# Mutating a nanobody against a Paniceae lipid transfer protein domain

The surface this nanobody covered was largely helical, with aromatic and small polar side chains beside a charged loop. It belonged to a bifunctional inhibitor/plant lipid transfer protein/seed storage helical domain-containing protein from Paniceae grasses.

Target sequence: MKEITECWTPVMKMMPCAGFLTNASITEASSECCKGFKSVPDDGAAICYCHIGNGDIAKLLPGPLNFTRLYSLPKVCHDIVGLEAYAHCDPERAGVPPLTPPSPAPSSPAH

Starting nanobody: QVQLQESGGGLVQAGGSLRLSCATSTHLSSDTVMAWFRQAPGKEREFVAVLLWENGFTDYANSVKNRFTISRDNAKNTVYLQMNSLKPEDTAVYYCAAKTLGGFIFVYRYYMNWGQGTQVTVSS

A model of the two together, with the target as the first chain:
């Protein structure tokens, strides 16, 4: 494959942030949350930040998404690149791969 | 339904400053997002600055970062855009806009309420 075809795998890396994003009692992003958040763009997947910034990840979370905390993540985790991906994303123009679970590893062409 | 009214536009020389105001018709709820967009002739509206009412979070387009400041006065239900070091490329109609907090705070198509716009013209 020459390019990213799905965003599920990259975005799932930030699921350690679920508590920070949904639970008011959790007031800090953990080191695991920040590591996961910063790793989303790995392997050419930076476009997948669009699903994060637009709130598509809300359906993957155990509670209501706190958008203020979501938009704070780049600052809290000291990630200068992540903020820019949020700021300029427009899914209608960016051609963002879907946030859906990938199929199991593709088999050879069907027989 | 919130109504928005911009003011403060005008003609200014390059390097000058202007302060835009956006007055709202009602008290803003904590889940309000206020933003400034601008539109030059023949172009789409582009994001300039955003403010989240809940905690005062702000952010800016890279082209205006460090020159423009969005701020608020809760008592007056007013949002401001302080524009410093103005350049001819800042010439545009400036709009304030509002939406409920959610995704797409940088994308003009997702804002529900708009002011009429105020012209800013920066001469060289």
């Amino acid at each position: 494959m020459k390019e990213i075809t799905e965003c599920w795998t990259p975005v799932m890396k930030m699921m350690p942030c679920a508590g920070f994003l949904t639970n008011a009692s959790i007031t800090e992003a953990s080191s695991e949350c920040c590591k996961g958040f910063k790793s989303v763009p790995d392997d050419g997947a930076a476009i997948c930040y669009c699903h994060i910034g637009n709130g598509d990840i809300a359906k993957l979370l155990p509670g209501p998404l706190n958008f203020t905390r979501l938009y704070s993540l780049p600052k809290v985790c000291h990630d200068i690149v992540g903020l820019e991906a949020y700021a300029h994303c427009d899914p209608e123009r960016a051609g963002v791969p879907p946030l859906t679970p990938p199929s199991p590893a593709p088999s050879s062409p069907a027989h | 339904q919130v109504q928005l009214q911009e003011s403060g536009g005008g003609l200014v020389q390059a390097g000058g400053s202007l302060r835009l105001s956006c007055a709202t018709s009602t008290h803003l709820s904590s889940d309000t997002v206020m933003a400034w967009f601008r539109q030059a002739p023949g172009k789409e509206r582009e994001f300039v600055a955003v403010l989240l009412w809940e905690n005062g979070f702000t952010d800016y387009a890279n082209s205006v970062k460090n020159r423009f400041t969005i701020s608020r006065d809760n008592a007056k239900n007013t949002v401001y855009l302080q524009m410093n070091s103005l350049k001819p490329e800042d010439t545009a109609v400036y709009y304030c806009a509002a939406k409920t907090l959610g995704g797409f705070i940088f994308v003009y198509r997702y804002y529900m309420n708009w002011g009429q716009g105020t012209q800013v013209t920066v001469s060289s």

All structures and outcomes here were computed, not measured, and each effect on binding reflected how a model judged the predicted interface. Residues are numbered sequentially along each chain, without an antibody numbering scheme.

At the start, the binder's CDR2 loop rested on target T68 and Y71, while its CDR3 loop spread from target F67 and N54 to the charged D90 and E92. Each mutant was made from and compared with the template, meaning the best design so far, initially the starting nanobody.

## E54R

Binder E54, in CDR2, formed a hydrogen bond with target T68. Replacing it with arginine gave a predicted loss, and the mutant could not be placed reliably on the target. Glutamate can accept a hydrogen bond from a threonine hydroxyl, a role the longer, positive arginine probably could not fill.

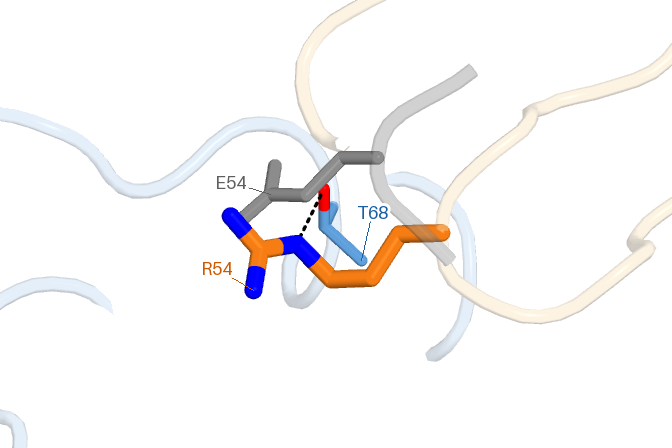
E54R beside target T68, with the old side chain in gray, the new one in orange and target residues in blue. Only one of the repeated predictions is pictured each time, with dashes for its possible hydrogen bonds; only those that persist from model to model count as bonds in the text.

## L101Y and G103Y

Tyrosines replaced two CDR3 residues: L101, which lay against target F67, and G103, which grazed target G53, N54, F67 and Y71. The modelled interface deteriorated, leaving no dependable binding arrangement. Two added rings may have crowded the area around target F67.

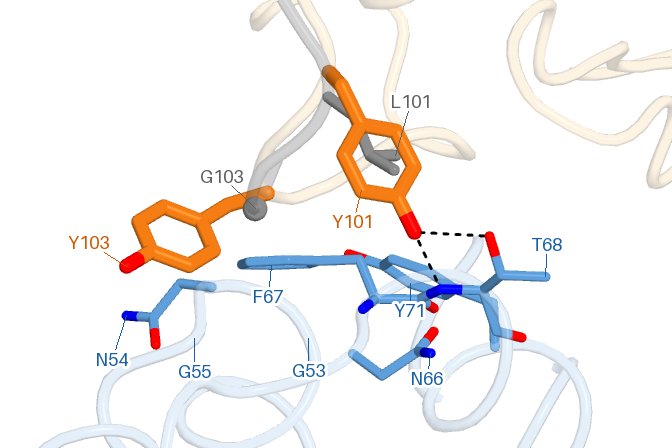
L101Y and G103Y near target G53, N54, F67 and Y71.

## Y110Q

Binder Y110, which had no consistent contact with the target, became glutamine. Predicted affinity was about the same, and the template was kept. Q110 rested against target P91, but the new contact brought no evident benefit, and the tyrosine ring seemed dispensable.

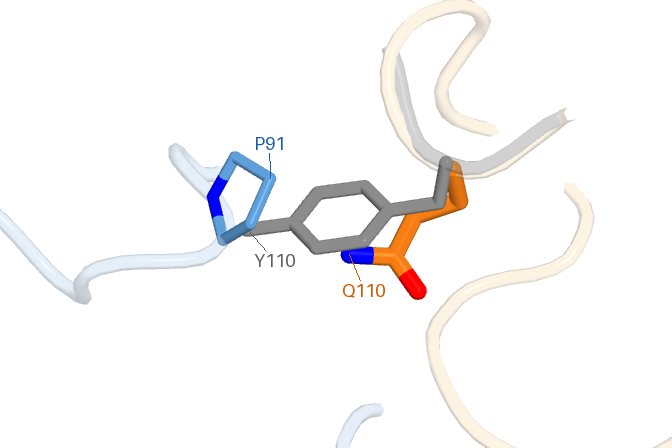
Y110Q near target P91, with the old binder laid onto the new pose.

## L101Y and G103T

Tyrosine again replaced the binder's leucine on target F67, while the lightly touching G103 became threonine. Predicted affinity was lower, and the binding geometry was uncertain. A smaller residue at 103 had not rescued L101Y, which cast suspicion on that tyrosine without isolating its effect.

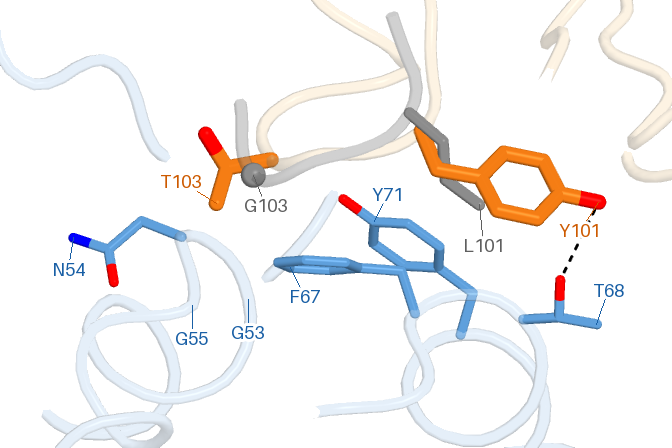
L101Y and G103T beside target N54, F67, T68 and Y71.

## L101V and R109N

This mutant shortened binder L101, the partner of target F67, and neutralized binder R109, which formed salt bridges with target D90 and E92 while lying near the like-charged R93. The result was a predicted loss, with no trustworthy model of the complex. Reduced hydrophobic reach, lost charge pairing or both could have been responsible.

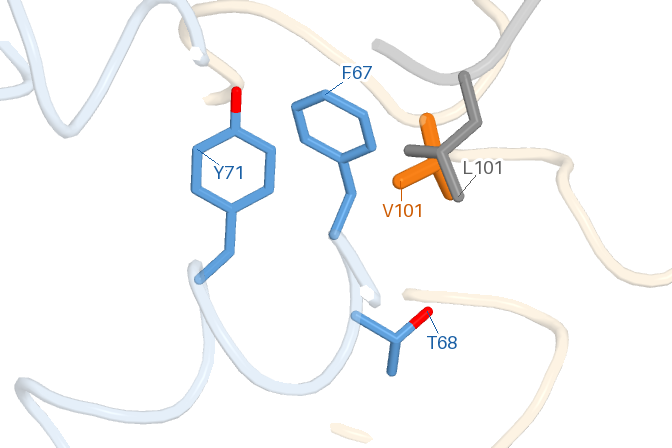
L101V near target F67, T68 and Y71.

## R109K

Lysine took the place of the binder arginine that paired with target D90 and E92. The modelled interface held level, and the mutation was not adopted. K109 retained only the salt bridge to D90, while binder L52 gained contact with target Y71. A positive charge reaching D90 may have been enough at this position.

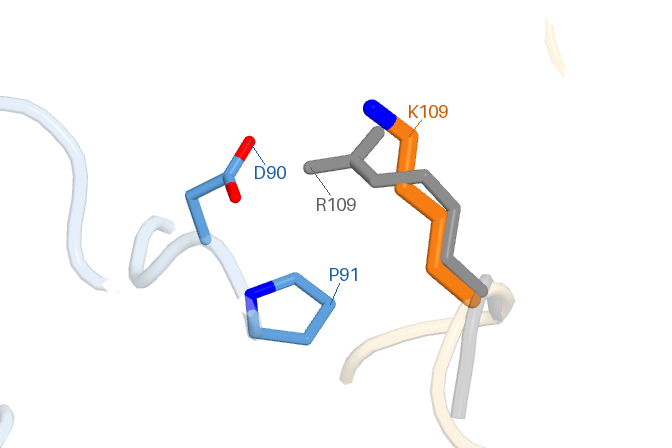
R109K beside target D90 and P91, with the old binder laid onto the new pose.

## G102F and G103F

Adjacent CDR3 glycines both became phenylalanine. The backbone of G102 had hydrogen-bonded to target Y71, and G103 had skimmed the surface nearby. Predicted affinity fell, and the binder found no convincing placement. Glycine permits backbone angles that other residues resist, so replacing both may have distorted the loop.

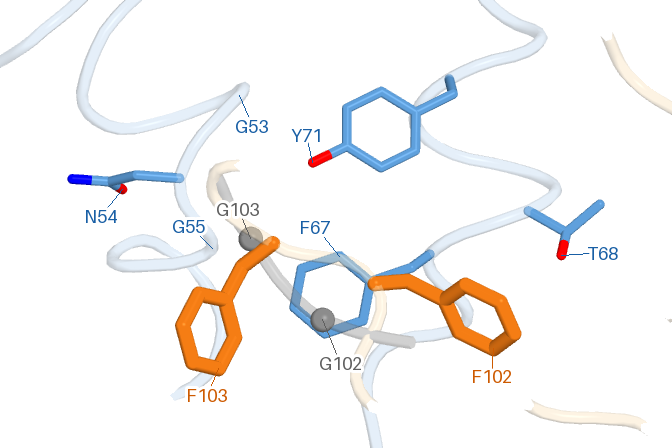
G102F and G103F laid onto the earlier design's pose, near target G53, N54, F67 and Y71.

## G103A and F106D

Binder G103, with its glancing contacts, gained a methyl group, and binder F106, which sat on target Y86 and A87, became aspartate. The modelled interface deteriorated, and new contacts could not be assigned with confidence. Trading aromatic packing for a partly buried charge was a plausible cause, although the two mutations were not separated.

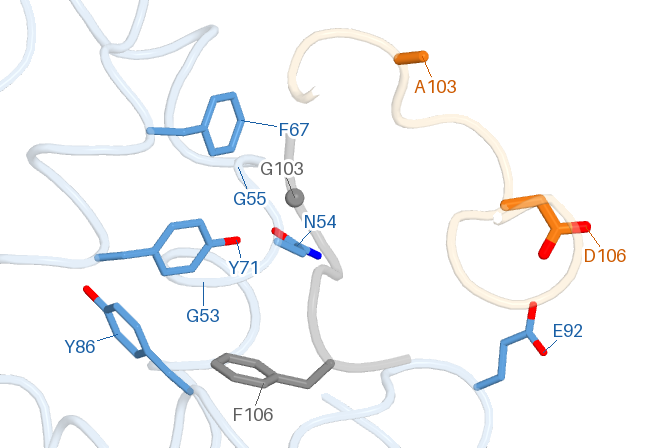
G103A and F106D laid onto the earlier design's pose, near target N54, F67, Y71 and Y86.

## L52E and Y110I

Glutamate replaced binder L52, which leaned on target T68, and isoleucine replaced binder Y110, which lacked a regular partner. The pair produced a predicted loss and an ill-defined complex. Since position 110 had tolerated glutamine, the charge at 52 was the likelier problem, but isoleucine could have carried its own cost.

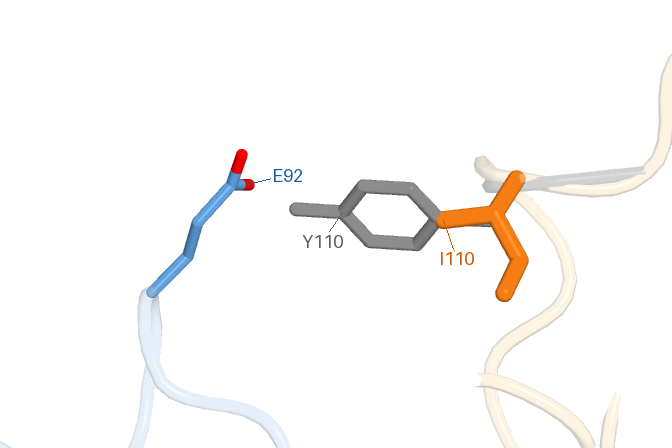
Y110I laid onto the earlier design's pose, near target E92.

## R109A and Y110S

Small residues replaced binder R109, the partner of target D90 and E92, and its largely unengaged neighbor Y110. Predicted affinity was lower, with no reliable orientation for the binder. Unlike lysine, alanine could offer the acidic loop no salt bridge, which may explain the difference, though serine might have contributed.

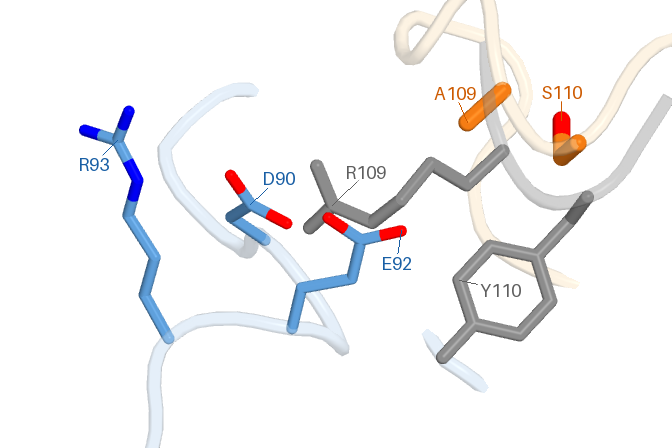
R109A and Y110S facing target D90, E92 and R93.

## L101R and Y110D

Charges were introduced at binder L101, against target F67, and at binder Y110, which had no stable contact. A predicted loss followed, and the binder's position was unresolved. Arginine may have been a poor substitute for a compact hydrophobic group, or aspartate may have been repelled by the target's acidic residues.

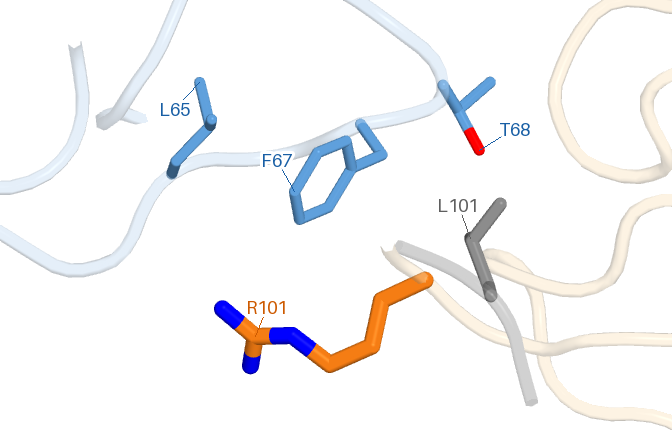
L101R near target L65, F67 and T68.

## G103F

Here phenylalanine alone replaced binder G103, which had brushed target G53, N54, F67 and Y71. Predicted affinity hardly moved, so the template kept its glycine. The ring settled against target N54, G55, L65 and F67. Position 103 evidently had room, suggesting that the earlier double mutants involving it suffered from the other mutation or from the combination.

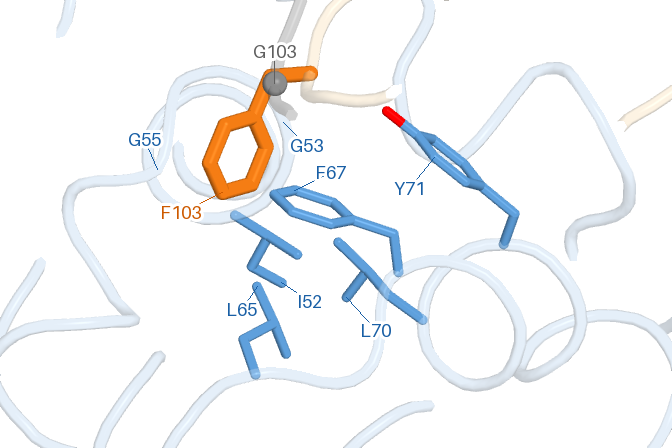
G103F among target G53, G55, L65, F67 and Y71.

## F104N

Binder F104, in CDR3, lay against target N54 and P91 and was changed to asparagine. The modelled interface improved greatly, and this mutant became the template.

N104 fitted against target G53 and N54, forming hydrogen bonds with N54 and the backbone of target Y86. Elsewhere, binder L52 reached target Y71 and binder N55 hydrogen-bonded to target T68, although the framework's E44 came near the like-charged target D90. An amide both donates and accepts hydrogen bonds, so it probably satisfied polar groups that the phenyl ring could only cover.

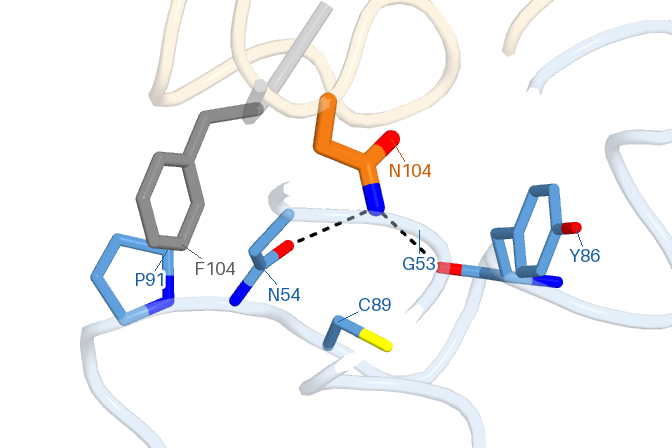
F104N among target G53, N54, Y86, C89 and P91.

## F106Y

In the new template, binder F106 contacted target Y71, G82, L83 and Y86. Adding a hydroxyl to make tyrosine brought neither a clear predicted gain nor a loss, and the template stayed as it was. Y106 lay on target L83, Y86 and A87, apparently exchanging one set of aromatic contacts for a comparable one.

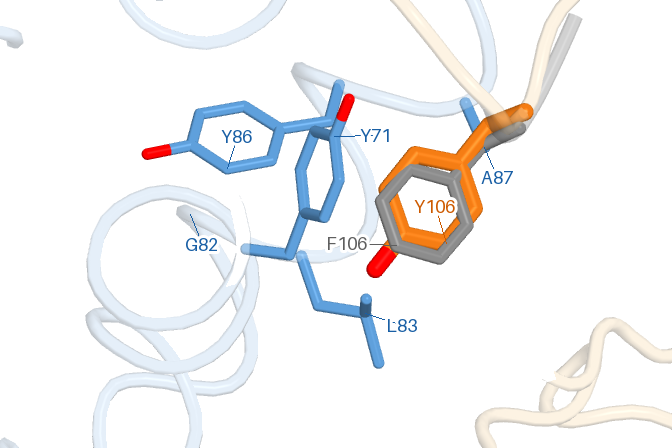
F106Y beside target Y71, G82, L83, Y86 and A87.

## L52F and F106Y

The same tyrosine mutation was paired with phenylalanine at binder L52, which touched target T68 and Y71. Predicted affinity was higher, and both mutations entered the template.

F52 kept the leucine's partners and extended to target F67, while Y106 covered target Y71, L83, Y86 and A87. Binder N104 added a hydrogen bond to the backbone of target G53. In exchange, binder D59 lost its hydrogen bond to the backbone of target G82, and binder R109 left target P91. Because F106Y alone had been neutral, broader packing by F52 was the likely source of the gain, though it may have needed the tyrosine too.

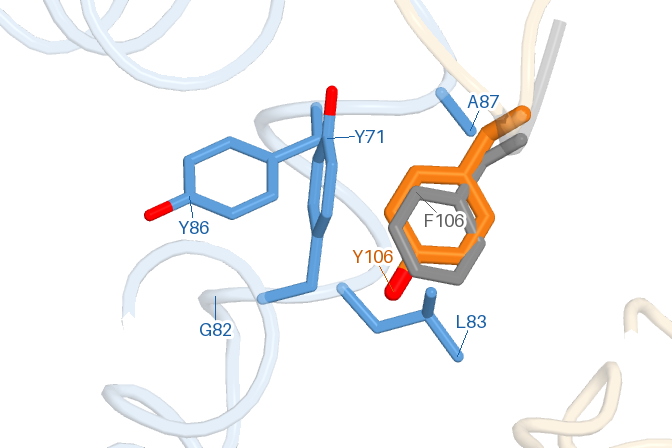
F106Y in the double mutant, with target Y71, L83, Y86 and A87.

## D59F and G102D

Binder D59, now only grazing target L83, became phenylalanine, and binder G102, in faint contact with target F67, became aspartate. The predicted loss was large. F59 moved against target Y71 and binder F57 lost its contact there, while D102 remained marginal. The new ring may have displaced a useful one, or the aspartate may have strained CDR3.

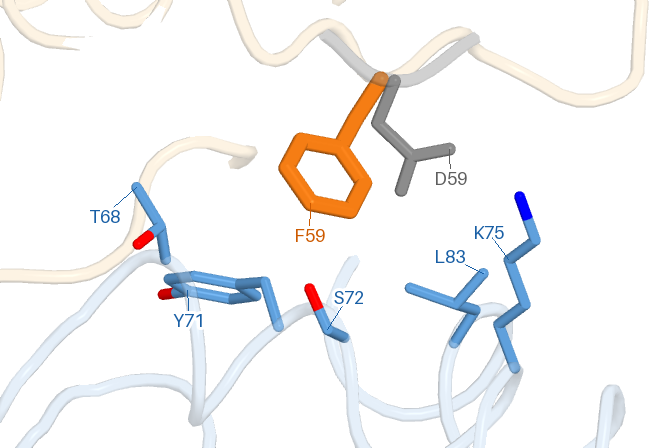
D59F near target T68, Y71, S72, K75 and L83.

## F57S and Y108F

Serine replaced binder F57, which covered target T68 and Y71, and binder Y108, at the fringe of target D90, lost its hydroxyl. The modelled interface deteriorated sharply. S57 made no lasting contact, and the hydrogen bonds from binder N55 to target T68 and from binder N104 to target G53 disappeared. F108 stayed peripheral, so removal of the ring at 57 was the more plausible cause.

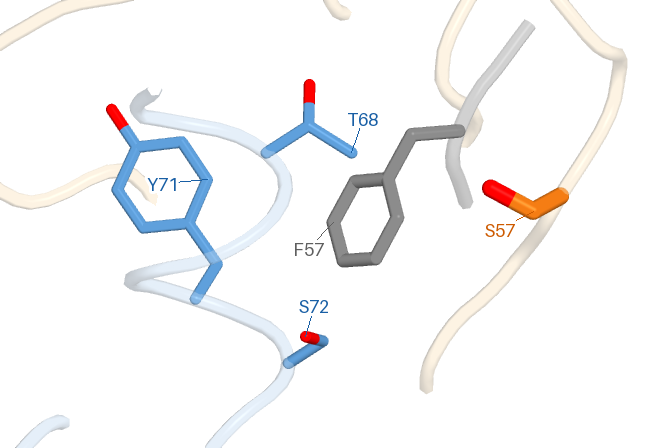
F57S beside target T68, Y71 and S72.

## F52Q

Binder F52, spanning target F67, T68 and Y71, was changed to glutamine. Predicted affinity was far lower. Q52 hydrogen-bonded to T68 and binder L101 picked up contact with Y71, but these apparently could not replace the ring's packing. An aromatic-to-amide swap had helped at 104, among polar groups; here the partners were mostly aromatic.

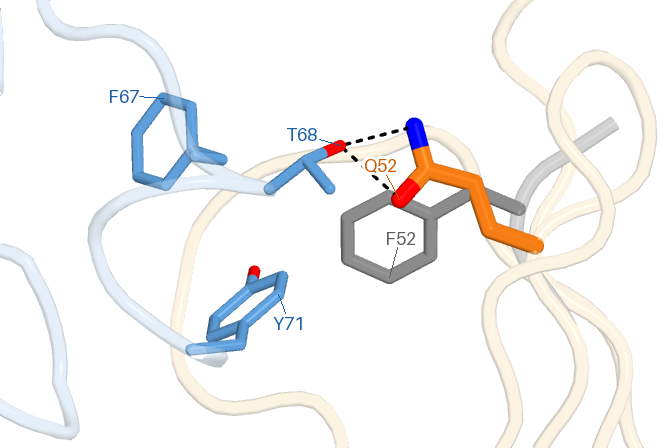
F52Q facing target F67, T68 and Y71.

## I105P

Proline replaced binder I105, which pressed against target Y71. This mutant showed a predicted loss. P105 still touched Y71, and binder N55, F57 and T58 made new contacts with target T68, S72 and K75, respectively. However, the salt bridge from binder E44 to target R93 vanished, as did the packing of binder F52 on target F67 and binder V107 on target D90. Proline's rigid backbone may have reshaped CDR3 and shifted the whole binder.

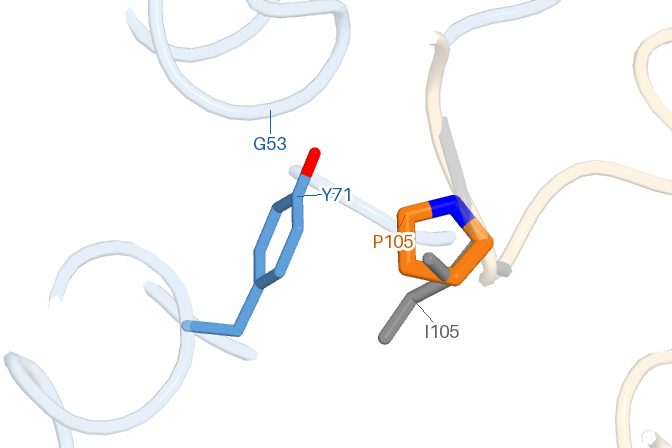
I105P near target G53 and Y71.

## The final design: L52F, F104N and F106Y

The best design carried L52F, F104N and F106Y. Its interface was modelled with confidence, and its predicted affinity was far higher than that of the starting nanobody.

Final sequence: QVQLQESGGGLVQAGGSLRLSCATSTHLSSDTVMAWFRQAPGKEREFVAVLFWENGFTDYANSVKNRFTISRDNAKNTVYLQMNSLKPEDTAVYYCAAKTLGGNIYVYRYYMNWGQGTQVTVSS

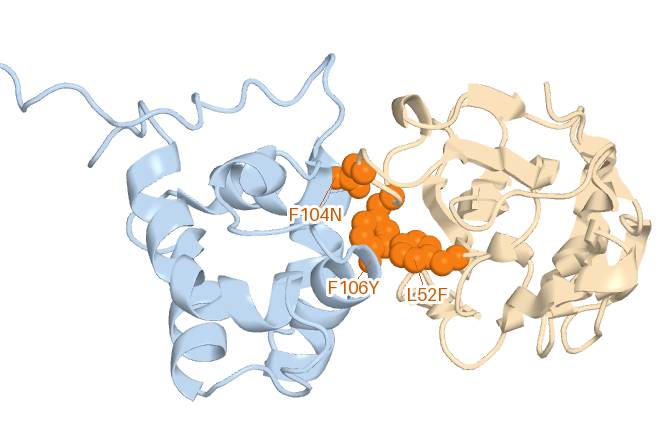
The final complex, with the target in pale blue, the binder in pale orange and the side chains that differ from the start as orange spheres.

## What this target wants from a binder

The predictions favored hydrophobic coverage of target F67, T68 and Y71, supplied by aromatic rings at binder 52 and 57 and aliphatic side chains at 101 and 105. At binder 104 they preferred a small amide able to hydrogen-bond with target N54 and the backbones of G53 and Y86. Either phenylalanine or tyrosine suited binder 106, over target L83 and Y86, as did a positive residue at 109, facing target D90. Framework E44 paired with target R93, but was never mutated.

The predictions disfavored polar replacement of binder F52, charge reversal at 54 and proline at 105. Mutants that altered binder F57, D59, L101 or G102, put aspartate at 106 or neutralized 109 also fared worse, though always with a second mutation present. Added contacts at 103 and 110 made little difference. Overall, the models favored matching each side chain to its patch, with rings on the aromatic surface and an amide among the polar groups.